# Nanobody replacements against an AlpA family phage regulatory protein

Target, an AlpA family phage regulatory protein from Burkholderiaceae: MATKAATAQPAGGASLPTPEALPADGFTRWSGLKAFVPFSRETVRKRELEGRFPQRQHLGSERCAAWPNRELHKWFADPQNYRVEA

Starting nanobody, numbered sequentially: EVQLVESGGGLVQAGGSLRLFCAASGFTSGTLYDAWLRQAPGKRREWVALISSSGGLDYAKSVKDRFTISRDNAKNTVSLQMNSLKPEDTAIYFCAKIYEHRGELILSWGQGTQVTVSS

Modelled complex:
Amino acid sequence: MATKAATAQPAGGASLPTPEALPADGFTRWSGLKAFVPFSRETVRKRELEGRFPQRQHLGSERCAAWPNRELHKWFADPQNYRVEA
Amino acid sequence: EVQLVESGGGLVQAGGSLRLFCAASGFTSGTLYDAWLRQAPGKRREWVALISSSGGLDYAKSVKDRFTISRDNAKNTVSLQMNSLKPEDTAIYFCAKIYEHRGELILSWGQGTQVTVSS
Repeated sequence: MATKAATAQPAGGASLPTPEALPADGFTRWSGLKAFVPFSRETVRKRELEGRFPQRQHLGSERCAAWPNRELHKWFADPQNYRVEA
Repeated sequence: EVQLVESGGGLVQAGGSLRLFCAASGFTSGTLYDAWLRQAPGKRREWVALISSSGGLDYAKSVKDRFTISRDNAKNTVSLQMNSLKPEDTAIYFCAKIYEHRGELILSWGQGTQVTVSS
């Protein structure tokens, strides 16, 4: 379901994988983030606890966790040196 | 729009080596990082290696010290040197690129190249 290998099975025309996009603003949940990161969900959690990955936020409820896109963009710009700002 | 083509895959004995290449076409001026992923039969796609635009490297634990990602910006290519190959490295290998376009991050990847490691 959420993990189907969306080889972007084409609706009759595309022969290449469909690119994924991460917006500049707003928030991205794990279902959208997992394609972009080279880590498992558990590894992401570990890096968050160590301050080396953007902190998830709970939007509306504790079960509605998502990552702020502005912080994700900063992380992607320099993953090795990213640190959560104090 | 970026298109990626992988090459260099093949059949190799355990303990052997292969070098994969990824050629990118289209605009790549906003590249943030290049990566290699792989998907083994019956398994989900996993990240293998990453090189950021600043040269930072990250490797999956299972390939650390055996695989080396490198980039040649003049040729617009990325390579993956794979040493000490094991049967569990058998997979389709994909190169991927994350780049900025119109304020968004775009992830693109190619069709893949098969690597088969026999014991």

Every structure and outcome here is predicted by computation, and none has been measured.

## Step 1: L to I at position 105

This CDR3 replacement is predicted to be tolerated, with no real change, so the start remains the running best. Isoleucine keeps leucine's backbone hydrogen bond to target L22 and its packing against target H73 and F76. It also reaches target F36, while binder W47 loses contact with target V37, perhaps an even trade.

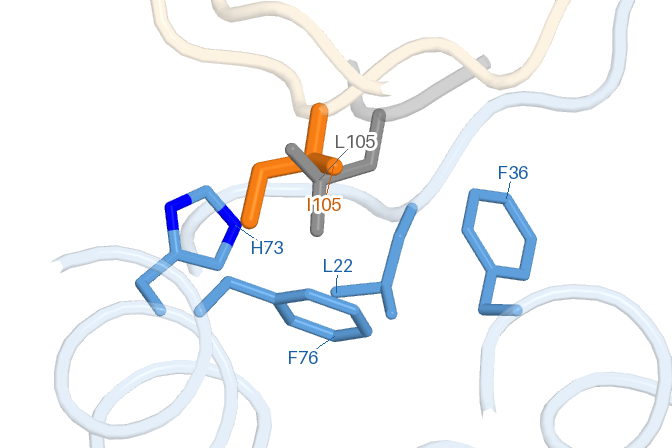
L (gray) to I (orange) at position 105, with target L22, F36, H73 and F76 in blue. These views use one predicted model apiece and draw its polar contacts as dashes; some don't hold up in repeat predictions, and the text doesn't count them.

## Step 2: L to N at position 105, I to L at position 106

The pair is far inferior by the score and is dropped. Binder L105 and I106 ordinarily lie against target A21, L22, H73 and F76, but the variant cannot be placed reliably. Polar asparagine is the more drastic change, though this step alone cannot assign blame.

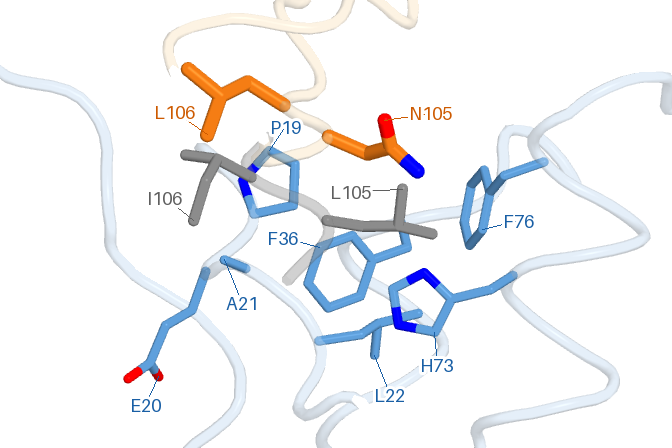
L to N at position 105 and I to L at position 106, near target A21, L22, H73 and F76.

## Step 3: L to N at position 105

Alone, asparagine is predicted to be severely damaging, and the start stands. Again no dependable complex emerges. The patch at target H73 and F76 probably needs a nonpolar partner, since an amide would shed water there with little compensation.

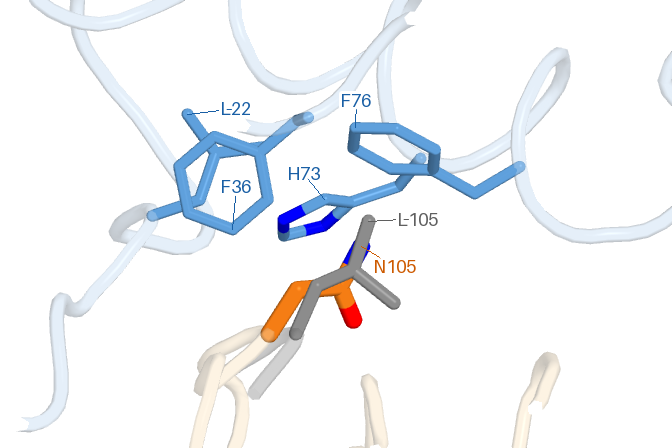
L to N at position 105, with target L22, F36, H73 and F76.

## Step 4: S to R at position 53, D to W at position 58

These CDR2 replacements are superior by the score, and both enter the running best. Aspartate had no stable partner, whereas tryptophan rests against target P38, and aromatic faces suit proline rings. Position 53 makes no lasting contact before or after, so W58 is the likelier contributor, although it is not tested alone.

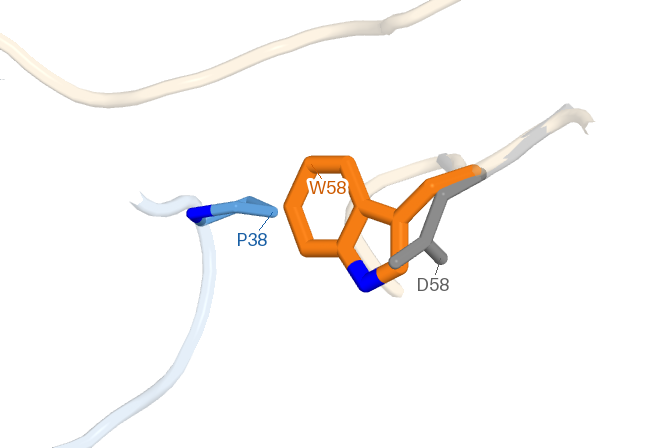
D to W at position 58 beside target P38, with the old binder overlaid on the new pose.

## Step 5: L to V at position 105, I to V at position 106

The valines are inferior by the score and are not kept. Binder V105 retains leucine's contacts and adds target F36, but V106 only grazes target A21, where isoleucine sat firmly. Binder Y33 also loses a hydrogen bond to the backbone of target F76. Shorter side chains may fill this stretch less well.

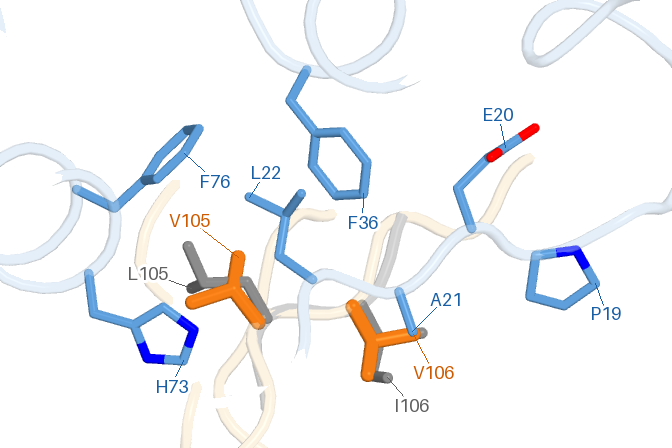
L to V at position 105 and I to V at position 106, near target A21, L22, F36 and F76.

## Step 6: S to W at position 52, E to Y at position 100

Together these are predicted to be advantageous, and both are carried forward. Neither old residue engaged the target consistently. Now W52 in CDR2 lies against target W75, F76 and P79, while Y100 in CDR3 leans on target H73 and hydrogen-bonds to its backbone. Binder Y33 switches its hydrogen bond from the backbone of target F76 to that of F36. Either new ring could help by burying more surface.

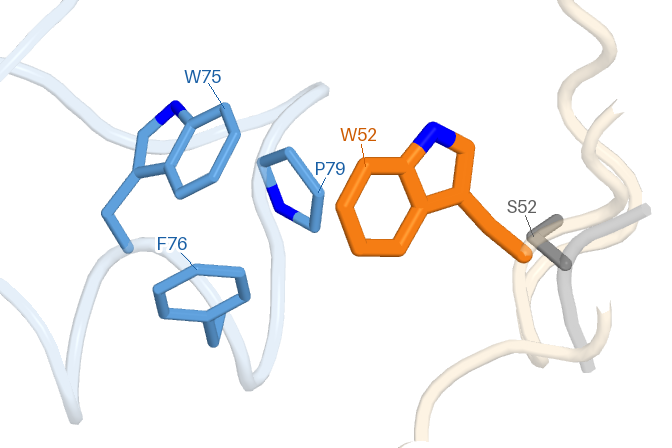
S to W at position 52, with target W75, F76 and P79.

## Step 7: L to D at position 107

Far inferior by the score, this replacement is discarded. Binder L107 pairs its backbone with target E20 and covers target F36; with aspartate, no reliable arrangement is found. A negative charge is plausibly unwelcome beside a phenyl ring and near a glutamate.

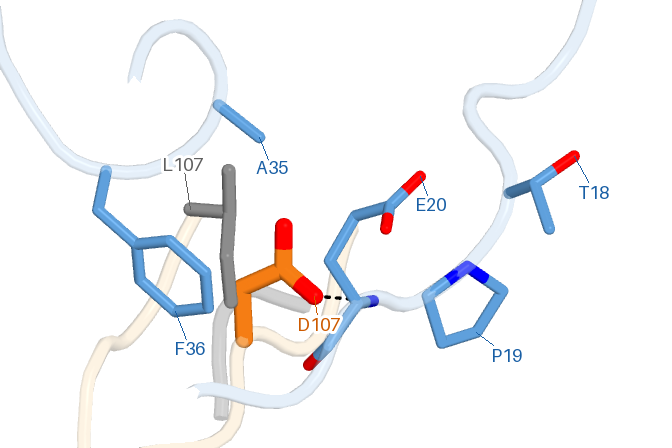
L to D at position 107, with target E20, A35 and F36.

## Step 8: L to M at position 50, S to L at position 54

This CDR2 pair is predicted to be damaging, so the running best holds. Methionine meets target P38 as leucine did, and L54 finds no stable partner where serine brushed target Q80. Binder W52 loses target W75 and F76, suggesting an indirect cost within the loop.

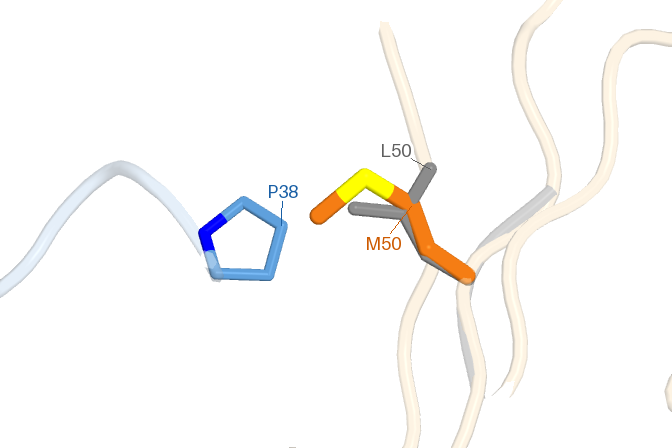
L to M at position 50 beside target P38, with the old binder superimposed on the new pose.

## Step 9: W to D at position 58, L to M at position 105

The variant is inferior by the score and is set aside. Methionine preserves leucine's contacts and adds packing against target L22, while the return to aspartate gives up a contact with target P38. That loss is the likelier cause, in line with step 4, though the effects are not separated.

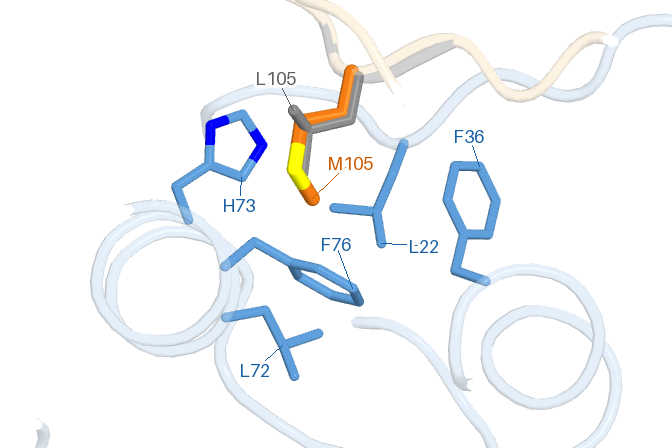
L to M at position 105, with target L22, H73 and F76.

## Step 10: G to N at position 103, I to N at position 106

The asparagines are predicted to be damaging and are left behind. Position 103 only skims target A24 and H73 either way. Binder N106 loses isoleucine's close fit against target A21, and the nanobody shifts. As in step 5, that alanine may prefer a substantial nonpolar neighbor.

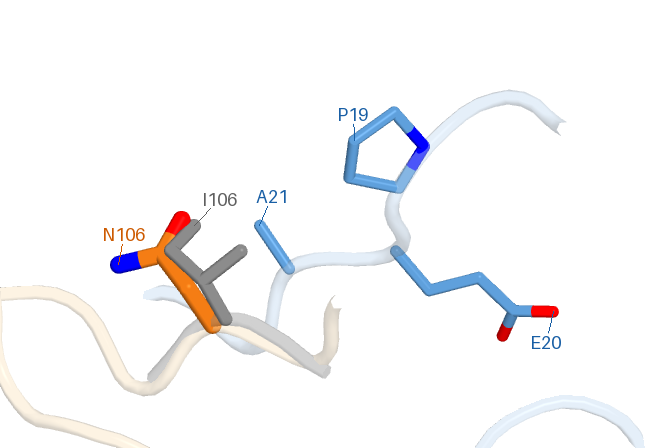
I to N at position 106, with target P19, E20 and A21.

## Step 11: G to L at position 103, L to Y at position 107

By the score this pair is far inferior, leaving the running best unchanged. Binder L103 stays peripheral. Tyrosine keeps leucine's contacts with target E20 and F36 and adds A35, but binder W52 loses target F76. The ring may be too bulky, although the contacts hardly explain so large a drop.

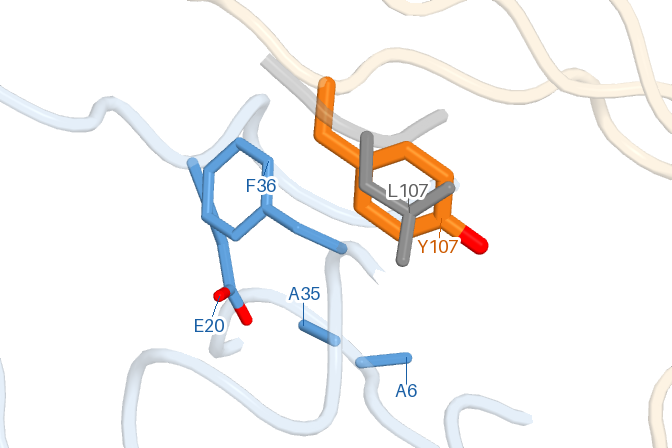
L to Y at position 107, with target E20, A35 and F36.

## Step 12: E to L at position 104, L to F at position 107

These replacements are predicted to be strongly damaging and are dropped. Position 104 still meets target P23, and position 107 still engages target E20 and F36. However, the nanobody moves and its I106 leaves target A21. An aromatic ring at 107 is again suspect, though again it is not alone.

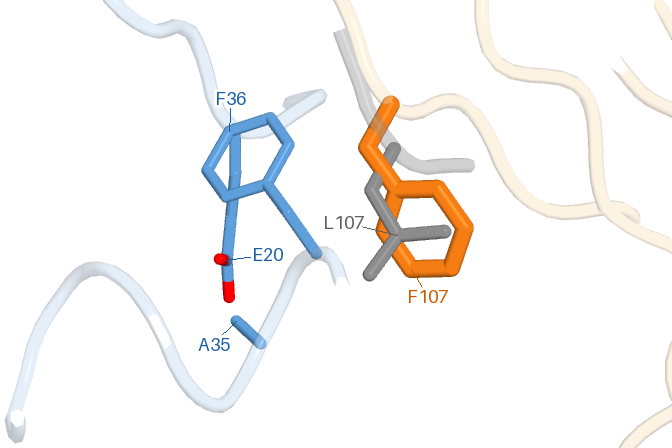
L to F at position 107, with target E20, A35 and F36.

## Step 13: E to V at position 104, L to Y at position 105

The result is far inferior by the score and is not retained. Valine keeps target P23, and tyrosine keeps target L22, H73 and F76. The losses are nearby: binder Y100 parts from target H73, and binder I106 from target A21. The larger residue at 105 may displace its CDR3 neighbors, though losing E104 could also matter.

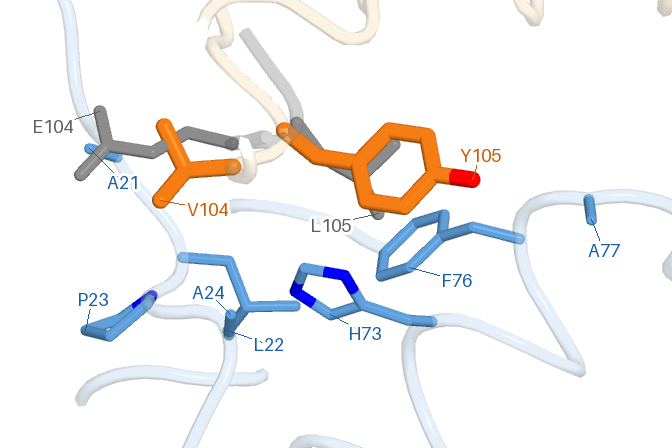
E to V at position 104 and L to Y at position 105, near target L22, P23, H73 and F76.

## Step 14: I to L at position 98

This CDR3 replacement is predicted to be advantageous and joins the running best. Both isomers sit against target F36 and F76, so the contacts do not explain the gain. Leucine branches farther from the backbone and may fit those rings more comfortably.

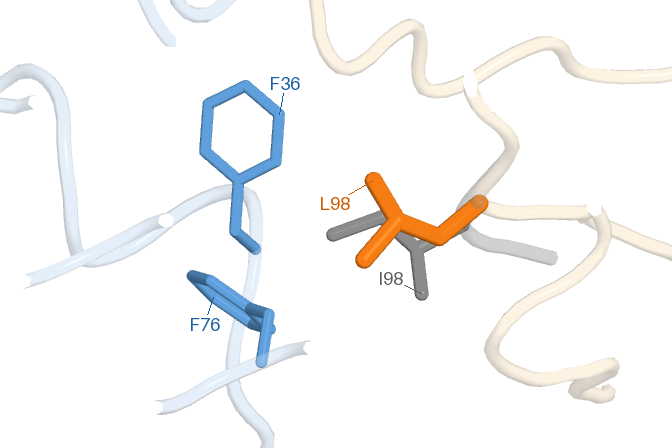
I to L at position 98, with target F36 and F76.

## Step 15: Y to T at position 33, W to Y at position 52

The smaller residues are inferior by the score, and neither is adopted. In CDR1, threonine loses tyrosine's hydrogen bond to the backbone of target F36 and its packing against target F76. Binder Y52 keeps target P79 but loses W75 and F76. The nanobody shifts, and a new hydrogen bond from its S54 to target Q80 apparently cannot compensate.

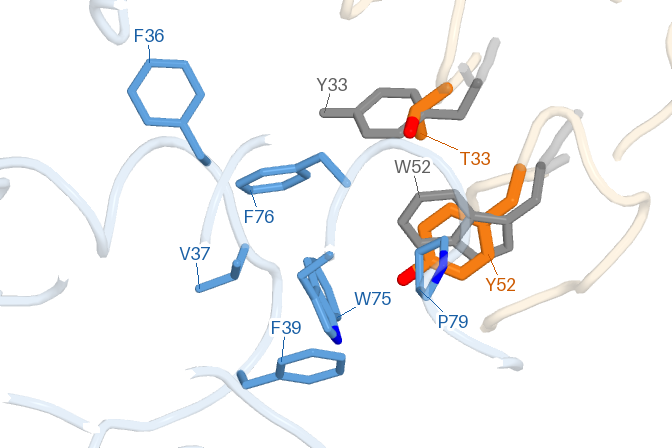
Y to T at position 33 and W to Y at position 52, near target F36, W75, F76 and P79.

## Step 16: W to L at position 58, Y to L at position 100

The leucines are predicted to be tolerated, about level with the running best, which stays. Binder L58 keeps target P38 and adds F39, and binder L107 gains target A35. Against that, L100 only brushes target H73, where tyrosine rested, and binder L32 and W52 lose target A77 and F76, respectively. Gains and losses may cancel.

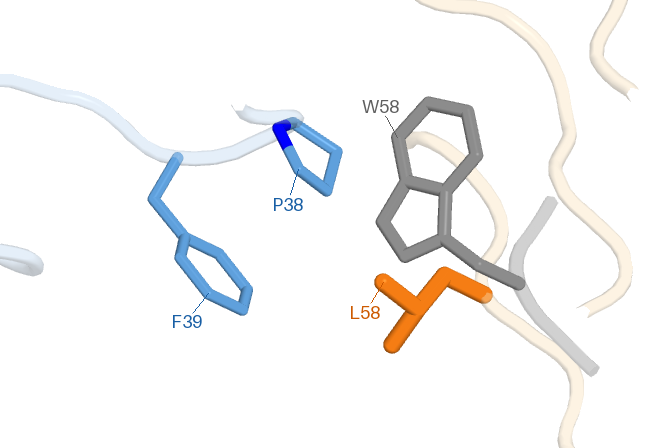
W to L at position 58, with target P38 and F39.

## What this target wants from a binder

The overall best comes from step 14. It carries W52, R53, W58, L98 and Y100 and is far superior to the start by the score. Its interface is confidently predicted, with R53 now hydrogen-bonding to the backbone of target A77.

Final sequence: EVQLVESGGGLVQAGGSLRLFCAASGFTSGTLYDAWLRQAPGKRREWVALIWRSGGLWYAKSVKDRFTISRDNAKNTVSLQMNSLKPEDTAIYFCAKLYYHRGELILSWGQGTQVTVSS

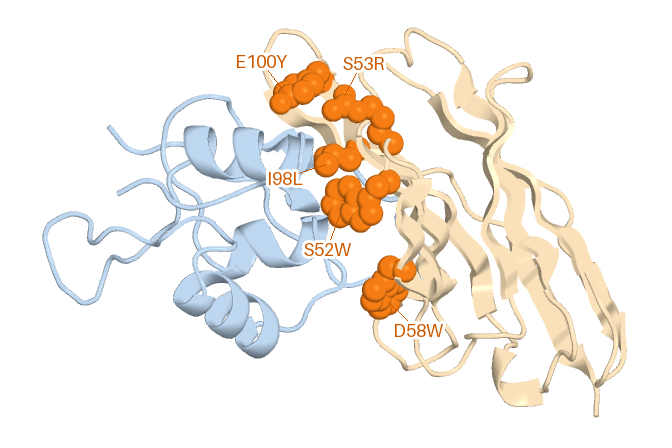
The final complex, with the target pale blue, the binder pale orange and side chains that differ from the start as orange spheres.

The predictions favor a CDR3 whose backbone pairs with target E20 and L22 while aliphatic side chains cover target A21, F36 and F76. That means leucine at binder positions 98 and 107, leucine or isoleucine at 105, and isoleucine at 106. Around this core they favor binder Y33 and W52 against target F76, and a nonpolar residue at 58 against target P38. Binder Y100 suits target H73 but appears replaceable.

They most clearly disfavor asparagine at binder position 105 and aspartate at 107. On the less certain evidence of paired replacements, they also argue against aromatic rings at 105 or 107, nonpolar substitutes for E104, a shorter or polar residue at 106, and smaller side chains at 33 and 52.